# Designing a minibinder against CheX

The edge of a β-sheet poses a double problem: its backbone offers hydrogen bonds that demand precise alignment, while the side chains around it present an uneven mix of oily and polar surface. How does a small protein satisfy both? Our target is the chemotaxis protein CheX from a Bacillota bacterium. Every structure and binding outcome here is computed, and none is measured.

Target sequence: MKAEFINPFASAVVMVFQKEFGMNVMRASLALQQGPLKGADVNTIIGVTGQLEGQVIYTFEERVALRIASALMGEPVEELNELAKSAVAELGNIITGNAAIGLSENGYNCILTPPTLLTGKELIVTTFTPVLNVPFTTDFGVVTAHVALREKS

Starting 70-residue minibinder: MEGLRDFELRSAEPQLRNEDDPGRALFLVVLRARDERGREYSVFNFLDLRVDVTDAEAKRAAEAAVRRDQ

The two are predicted to dock like this:
């Protein structure tokens, strides 16, 4: 796993939060862990293939996900109904799409699966690589990107 | 997570075809499993598989991925 796979994701989170919410966010300390990844309250999972392979997972406490959904929908959201879940999943898709542009600029052309949003800690995602946890402090709370990518050659 | 057992295939869905090898795709293979306390988990696996993969083959590949991570 290379730091150059991380920078596009960090840049994408910062840019998307500024663009979508007018919010400055700060990356916190990185952490490397072995797989598998265990679920959090809310999990958005996107598969990656092409010149890199693996996945990216965004995790949130439920309260953070509700705040994000409220901001995206322009109204208070008290429960993660299907519309709120769709909005939060789309945010993950937007972040990852922007990260993919940065990866392409670094010479890594990738294709992404649709996002899958799942709630609950009884979720496990297997990985082929160690996972780099990239937490961000936001006005909504902590948003963590879990990046598990490797070169396909 | 060590100690997962009683694997059952829930789904095996192709997500993206391999552009360089159209006989293969990136699959999302979902298993149900139980831990030693009997708690049920959904286990998600992104796997590169042949498009004609059988359910039994997909299940075995996903179980192997789980055991590799344990």
């Amino acid at each position: 796993m290379k730091a150059e796979f991380i920078n596009p994701f960090a840049s994408a989170v910062v840019m998307v939060f500024q663009k979508e919410f007018g919010m400055n966010v700060m990356r916190a300390s990185l952490a490397l862990q072995q797989g598998p990844l265990k679920g959090a309250d809310v999990n958005t999972i996107i598969g990656v293939t092409g010149q890199l392979e693996g996945q990216v997972i965004y995790t949130f406490e439920e309260r953070v996900a509700l705040r994000i959904a409220s901001a995206l929908m322009g109204e208070p959201v008290e429960e993660l109904n299907e519309l709120a879940k769709s909005a939060v999943a789309e945010l993950g898709n937007i972040i990852t799409g922007n990260a993919a542009i940065g990866l392409s600029e670094n010479g890594y052309n990738c294709i992404l699966t649709p996002p899958t949003l799942l709630t609950g800690k009884e979720l496990i995602v297997t990985t082929f690589t160690p996972v780099l946890n990239v937490p961000f402090t936001t006005d909504f709370g902590v948003v963590t990107a879990h990046v598990a990518l490797r070169e396909k050659s | 997570m060590e100690g997962l057992r009683d694997f059952e295939l829930r789904s095996a869905e192709p997500q993206l075809r391999n552009e360089d090898d159209p006989g293969r795709a990136l699959f999302l293979v979902v298993l149900r499993a139980r831990d030693e306390r009997g708690r049920e988990y959904s286990v998600f696996n992104f796997l590169d598989l042949r498009v004609d993969v059988t359910d039994a083959e997909a299940k075995r590949a996903a179980e192997a991925a789980v055991r590799r991570d344990q």

The binder's third strand pairs with the CheX backbone from Glu122 to Thr126. Throughout, edited positions belong to the binder and the residues they contact belong to CheX. Each candidate is built from, and compared with, the best design so far: the incumbent.

## The flanks of the interface

Problem: Leu16, on the first strand, rests against Ile111, Leu112 and Thr113. What does L16V do?

Solution: It brings a predicted gain, and this candidate becomes the incumbent. Val16 keeps Ile111 and Thr113, while binder Leu4 picks up Ile124. Valine's preference for strands may help.

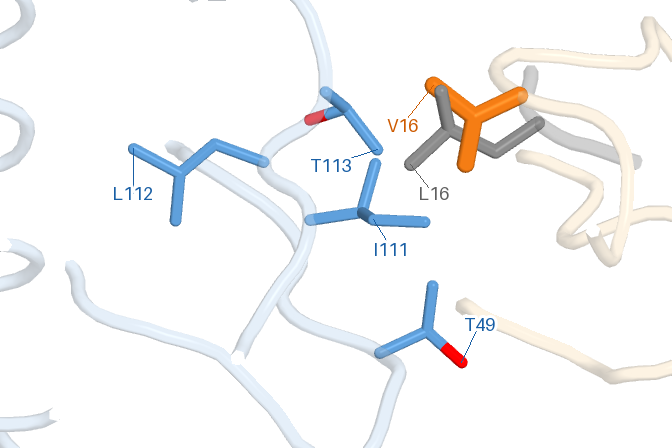
L16V beside CheX Thr49 and Ile111 to Thr113, with the old side chain gray, the new orange and target residues blue. These views use one predicted model apiece and draw its polar contacts as dashes; the text counts only contacts that most of the models share.

Problem: Arg39, on the third strand, has no lasting contact, and helical Arg68 grazes Phe128. What follows from R39N with R68V?

Solution: Predicted binding is far weaker. The binder can no longer be placed reliably on CheX, so no contacts explain the loss.

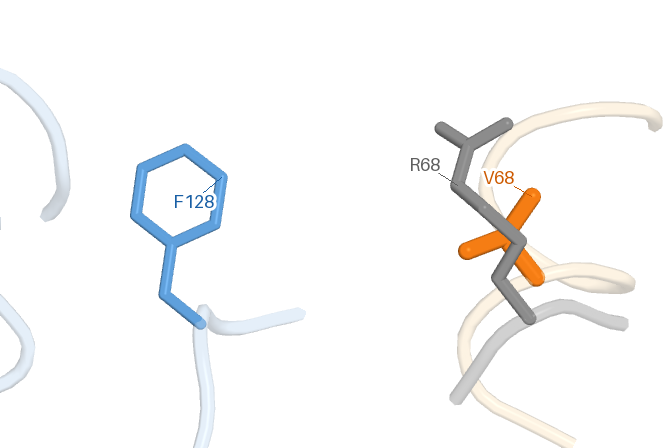
R68V near CheX Phe128.

Problem: Loop residue Met1 touches Pro36, Lys38 and Ile124; strand residue Val43 meets Ile124; helical Asp69 contacts Pro36, Thr126 and Thr127. How do M1W, V43S and D69Y fare?

Solution: The candidate ranks far lower. Trp1 adds Leu37 and Tyr69 preserves aspartate's contacts, but Ser43 scarcely reaches Ile124, and binder Phe44 loses Ile45 and Val125. Looser packing along the strand is a possible cause.

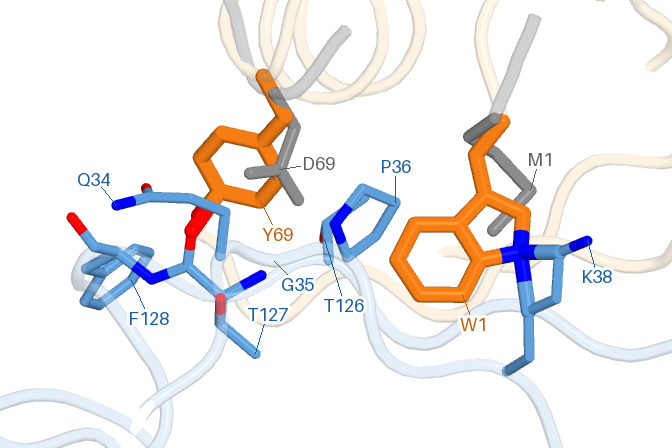
D69Y and M1W around CheX Pro36, Lys38, Thr126 and Thr127.

## The paired strand

Problem: Phe44 lies against Ile45, Leu118, Leu123 and Val125, loop residue Glu19 touches Ile111, and Asp69 hydrogen-bonds to the Thr127 backbone. What about E19Q, F44A and D69A?

Solution: The modelled interaction gets stronger, and all three edits carry forward. Ala44 gives up the ring's packing but retains backbone bonds to Ile124 and Thr126. Gln19 stays on Ile111, and Ala69 only brushes Pro36. The ring appears dispensable, though the contacts neither explain the gain nor single out an edit.

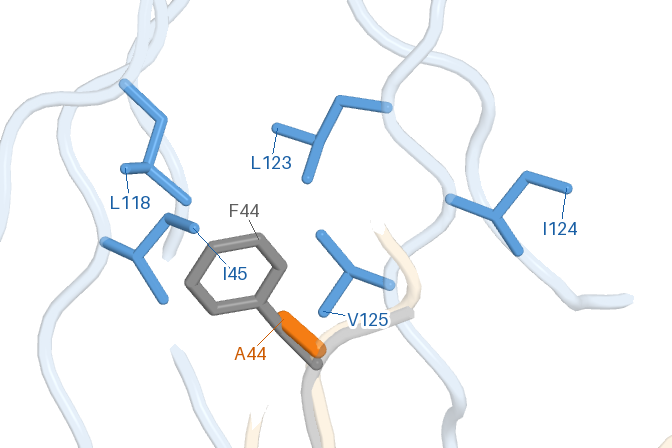
F44A facing CheX Ile45, Leu118, Leu123 and Val125.

Problem: Ala44 now engages Ile124 and Thr126 through its backbone alone. What happens with A44H?

Solution: A large predicted loss follows. His44 keeps those bonds and reaches Leu118 and Leu123. Placing a polar ring among leucines probably costs more in lost hydration than the packing repays.

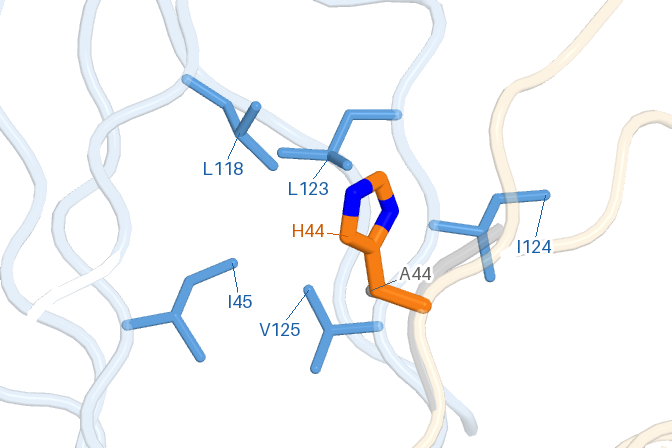
A44H facing CheX Ile45, Leu118 and Leu123.

## The face of the sheet

Problem: Leu26, on the second strand, sits against Thr49. How does L26Q compare?

Solution: It is predicted to bind much more weakly. Gln26 merely skims Gly47, Val48, Thr49, Gly54 and Thr113, suggesting that an amide substitutes poorly for leucine's nonpolar bulk.

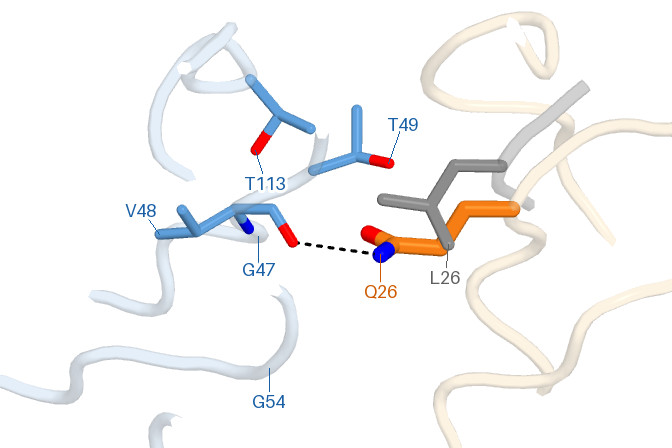
L26Q over CheX Gly47 to Thr49, Gly54 and Thr113.

Problem: Leu26 touches Thr49, Val43 touches Ile124, and third-strand Phe46 covers Ile45, Ile46, Gly47 and Gln55. What do L26V, V43Q and F46H produce?

Solution: The modelled interaction gets far weaker. The binder sits differently, with His46 hydrogen-bonding to Thr116, Val26 grazing Leu118, and Gln43 lacking a steady partner. The original hydrophobic side chains may jointly set its orientation.

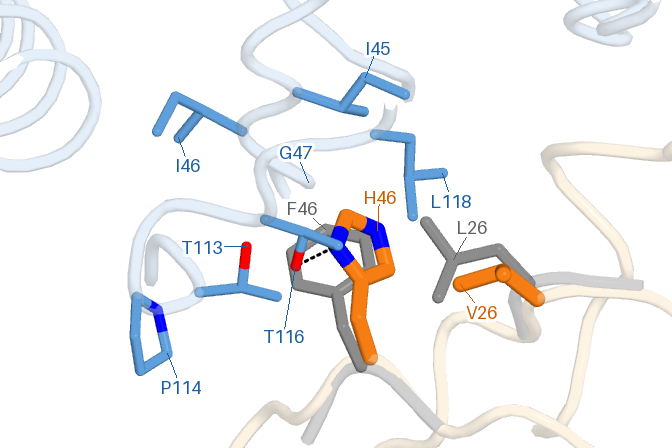
F46H and L26V near CheX Ile45, Thr116 and Leu118, with the old binder laid onto the new pose.

Problem: Third-strand Glu40 brushes Glu122, while Leu26 and Val43 meet Thr49 and Ile124, respectively. Where do L26A, E40L and V43I land?

Solution: They rank far lower. Leu40 and Ile43 keep their predecessors' contacts, but Ala26 falls short of CheX and binder Val16 loses Thr113. The shortened side chain is the likeliest cause, though it is not isolated.

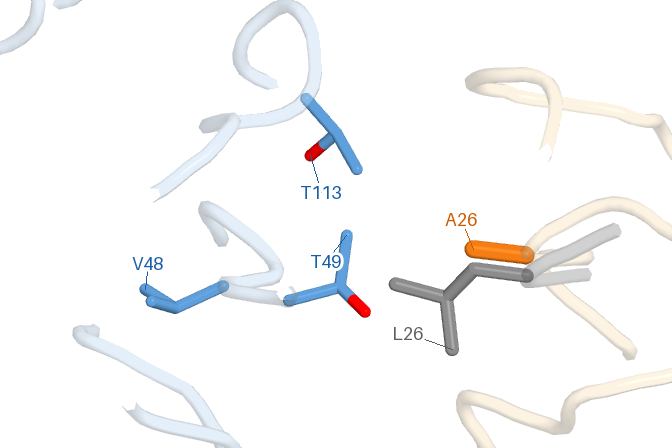
L26A opposite CheX Val48, Thr49 and Thr113.

Problem: Glu40 skims Glu122, Ala44 bonds through its backbone, and Phe46 spans Ile45 to Gly47 and Gln55. What comes of E40K, A44L and F46L?

Solution: Predicted binding is about the same, so the incumbent stays. Leu44 gains Ile45 and Val125, Leu46 retains only Gln55, and binder Leu26 leaves Thr49. The new packing may offset what is lost.

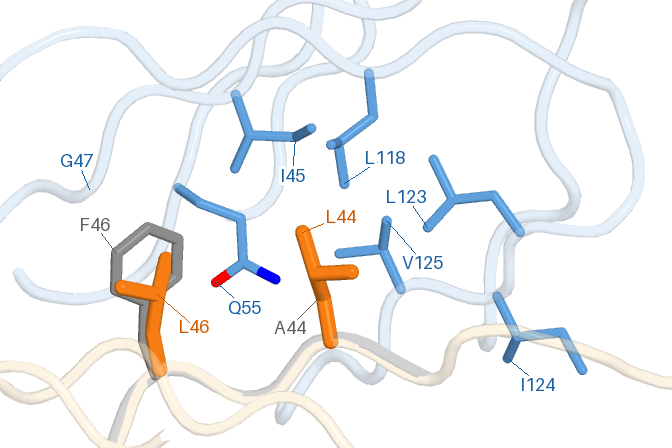
A44L and F46L near CheX Ile45, Gln55 and Val125.

Problem: Val43 rests on Ile124, and Phe46 lies over Gly47 and its neighbors. What would V43L with F46Y do?

Solution: The predicted loss is large. Yet Leu43 keeps Ile124, and Tyr46 adds Thr113 plus hydrogen bonds to the Ile45 and Gly47 backbone. The contacts do not explain this result, although burying a hydroxyl may be costly.

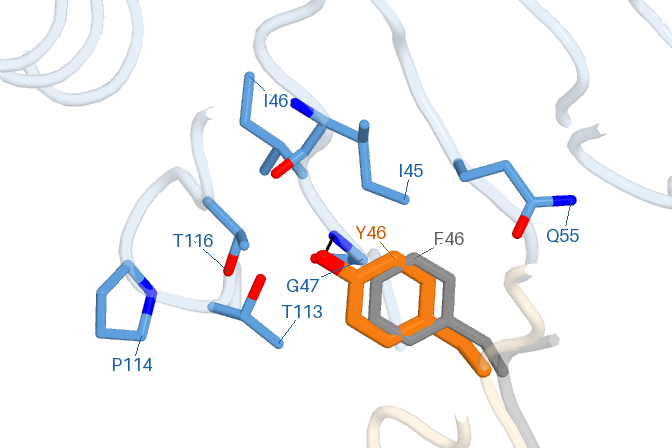
F46Y over CheX Ile45 to Gly47, Gln55 and Thr113.

Problem: With Leu26 on Thr49 and Phe46 on its patch around Gly47, how do L26N and F46M perform?

Solution: Predicted binding is weaker. Both new residues touch Thr113, but Asn26 leaves Thr49, Met46 leaves Ile46 and Gly47, and binder Val16 loses Thr113. The original pair probably matches this surface better.

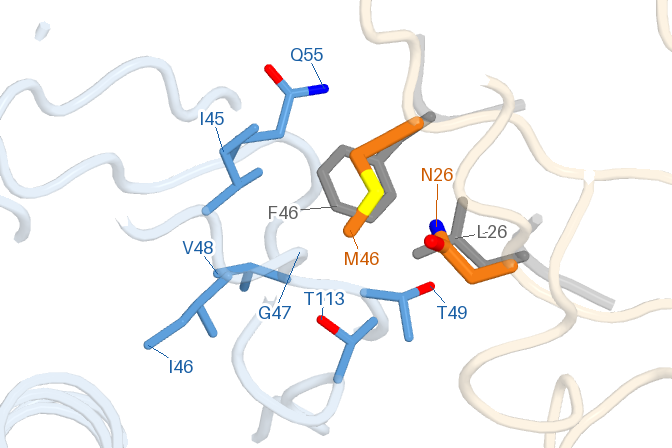
F46M and L26N around CheX Gly47, Thr49, Gln55 and Thr113.

## The strand edge and its surroundings

Problem: Gln19 touches Ile111, and third-strand Ser42 shares backbone hydrogen bonds with Glu122 and Ile124. What results from Q19E with S42N?

Solution: The candidate is predicted to bind more tightly and becomes the incumbent. Both positions keep their contacts, and binder Leu4 regains Ile124, which it lost when the alanines arrived. That contact also appears with A44H, so the cause remains unclear.

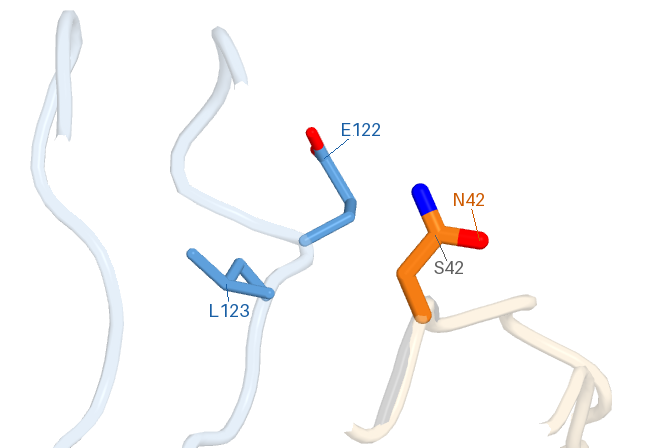
S42N beside CheX Glu122 and Leu123.

Problem: Loop residue Leu4 leans on Ile124, and Ala44 pairs with the CheX backbone. What about L4F and A44Q?

Solution: The modelled interaction gets much weaker. Phe4 keeps Ile124, while Gln44 reaches Ile45. As with histidine, a polar group may be unwelcome in this oily patch, though L4F could contribute.

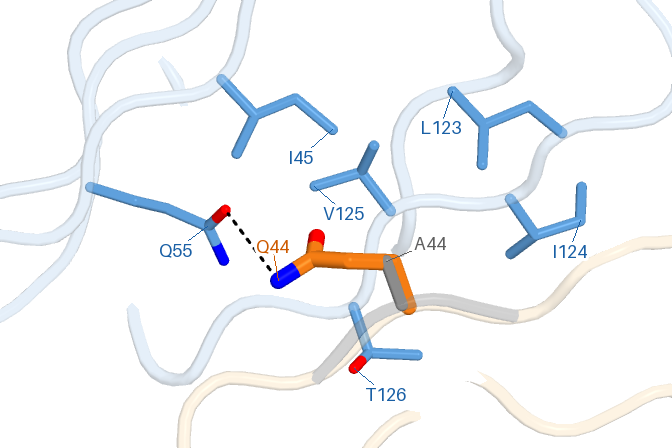
A44Q near CheX Ile45, Gln55 and Leu123 to Thr126.

Problem: Arg68 makes glancing contact with Phe128. Does R68M matter?

Solution: The ranking hardly moves, and the edit is dropped. Met68 has no persistent partner, suggesting that arginine's contact contributes little.

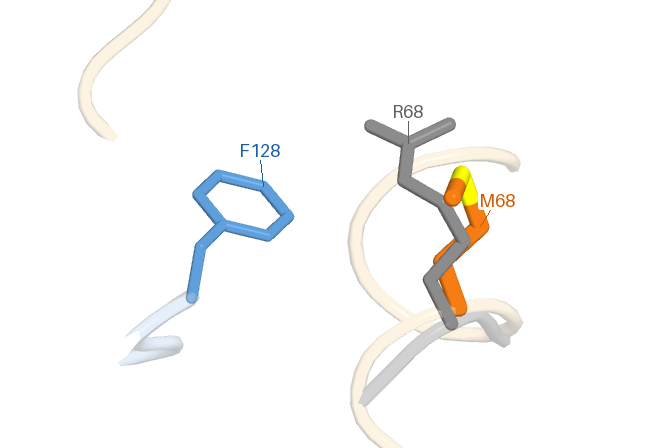
R68M near CheX Phe128.

Problem: Leu26 now touches Thr49 and Thr113, while Asn42 pairs with Glu122 and Ile124. How do L26D and N42R fare?

Solution: Together they bring a predicted loss. Arg42 adds a hydrogen bond to the Thr119 backbone, but Asp26 only grazes Thr49, and binder Leu4 and Phe46 lose Ile124 and Ile46, respectively. Replacing leucine with a short, charged group plausibly outweighs the new bond.

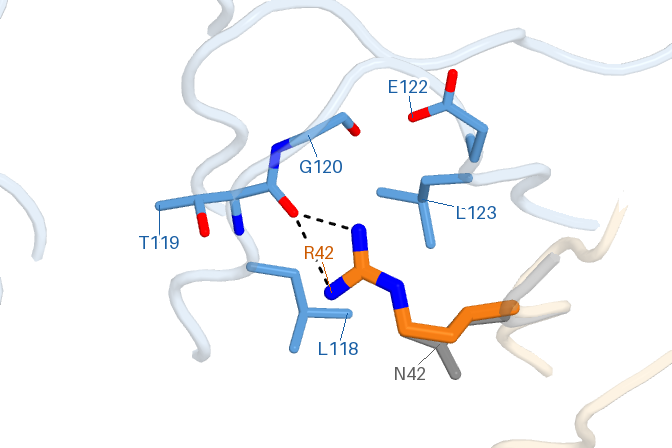
N42R near CheX Thr119, Glu122 and Leu123.

Problem: On the third strand, Tyr41 lies against Glu122 and Ile124, while Asp48 has no regular contact. What do Y41W and D48E change?

Solution: Predicted binding holds about level, and the incumbent remains. Trp41 adds Leu123 and Glu48 brushes Lys152, but binder Leu4 loses Ile124, perhaps an even trade.

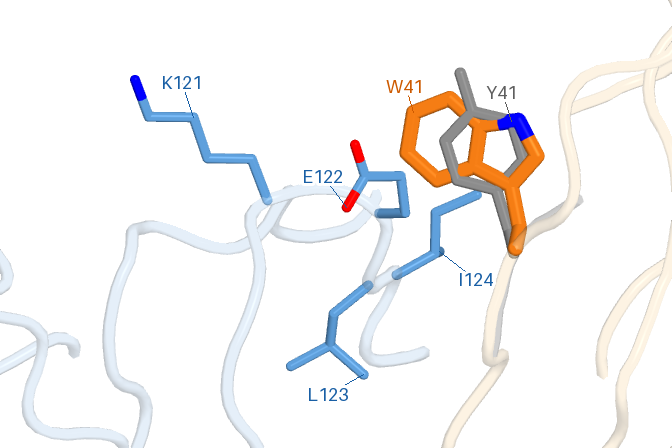
Y41W alongside CheX Lys121 to Ile124.

Problem: Met1 touches Pro36, Lys38 and Ile124, Asn42 pairs with the CheX backbone, and helical Ala65 meets Phe128. What follows from M1W, N42I and A65M?

Solution: This candidate ranks lower. Ile42 adds Leu123 and Met65 adds Thr126, but Trp1 loses Lys38, binder Leu4 leaves Ile124, and binder Asn45 no longer packs against Thr126. The added bulk may displace useful contacts.

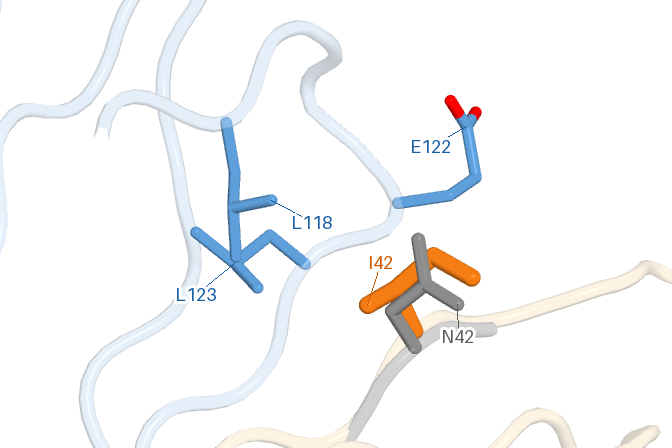
N42I beside CheX Leu118, Glu122 and Leu123.

## The whole interface

The best design carries L16V, S42N, F44A and D69A, with Glu19 restored. It is predicted to bind far more tightly than the start, through a confidently modelled interface.

Final sequence: MEGLRDFELRSAEPQVRNEDDPGRALFLVVLRARDERGREYNVANFLDLRVDVTDAEAKRAAEAAVRRAQ

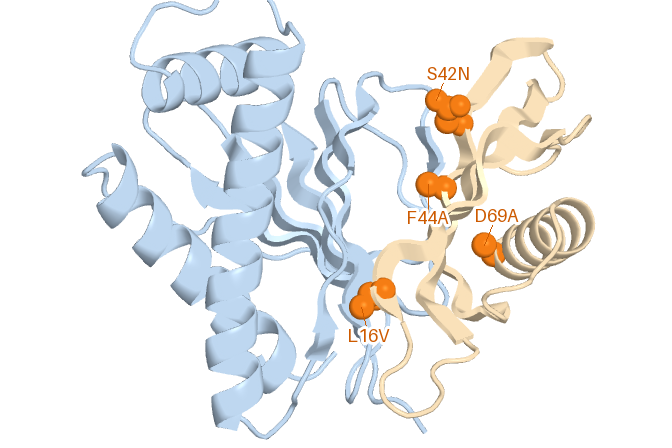
The final complex, with CheX pale blue, the binder pale orange and side chains that differ from the start as orange spheres.

What does CheX want from a binder? The predictions favor a strand whose backbone, at positions 42 and 44, pairs with CheX Glu122, Ile124 and Thr126. Asparagine serves at 42 and alanine at 44, where leucine also appears tolerable. Binder Met1, Leu4, Tyr41 and Val43 supply hydrophobic cover for CheX Ile124, and binder Asn45 hydrogen-bonds to CheX Thr126.

Across the sheet, the predictions favor valine at binder position 16 against CheX Ile111 and Thr113, leucine at 26 against Thr49, and phenylalanine at 46 over Ile45 to Gly47. They argue most clearly against polar side chains at 26 and 44. Combined edits also caution against shrinking 26 or adding polarity at 43 or 46, even where a new hydrogen bond forms.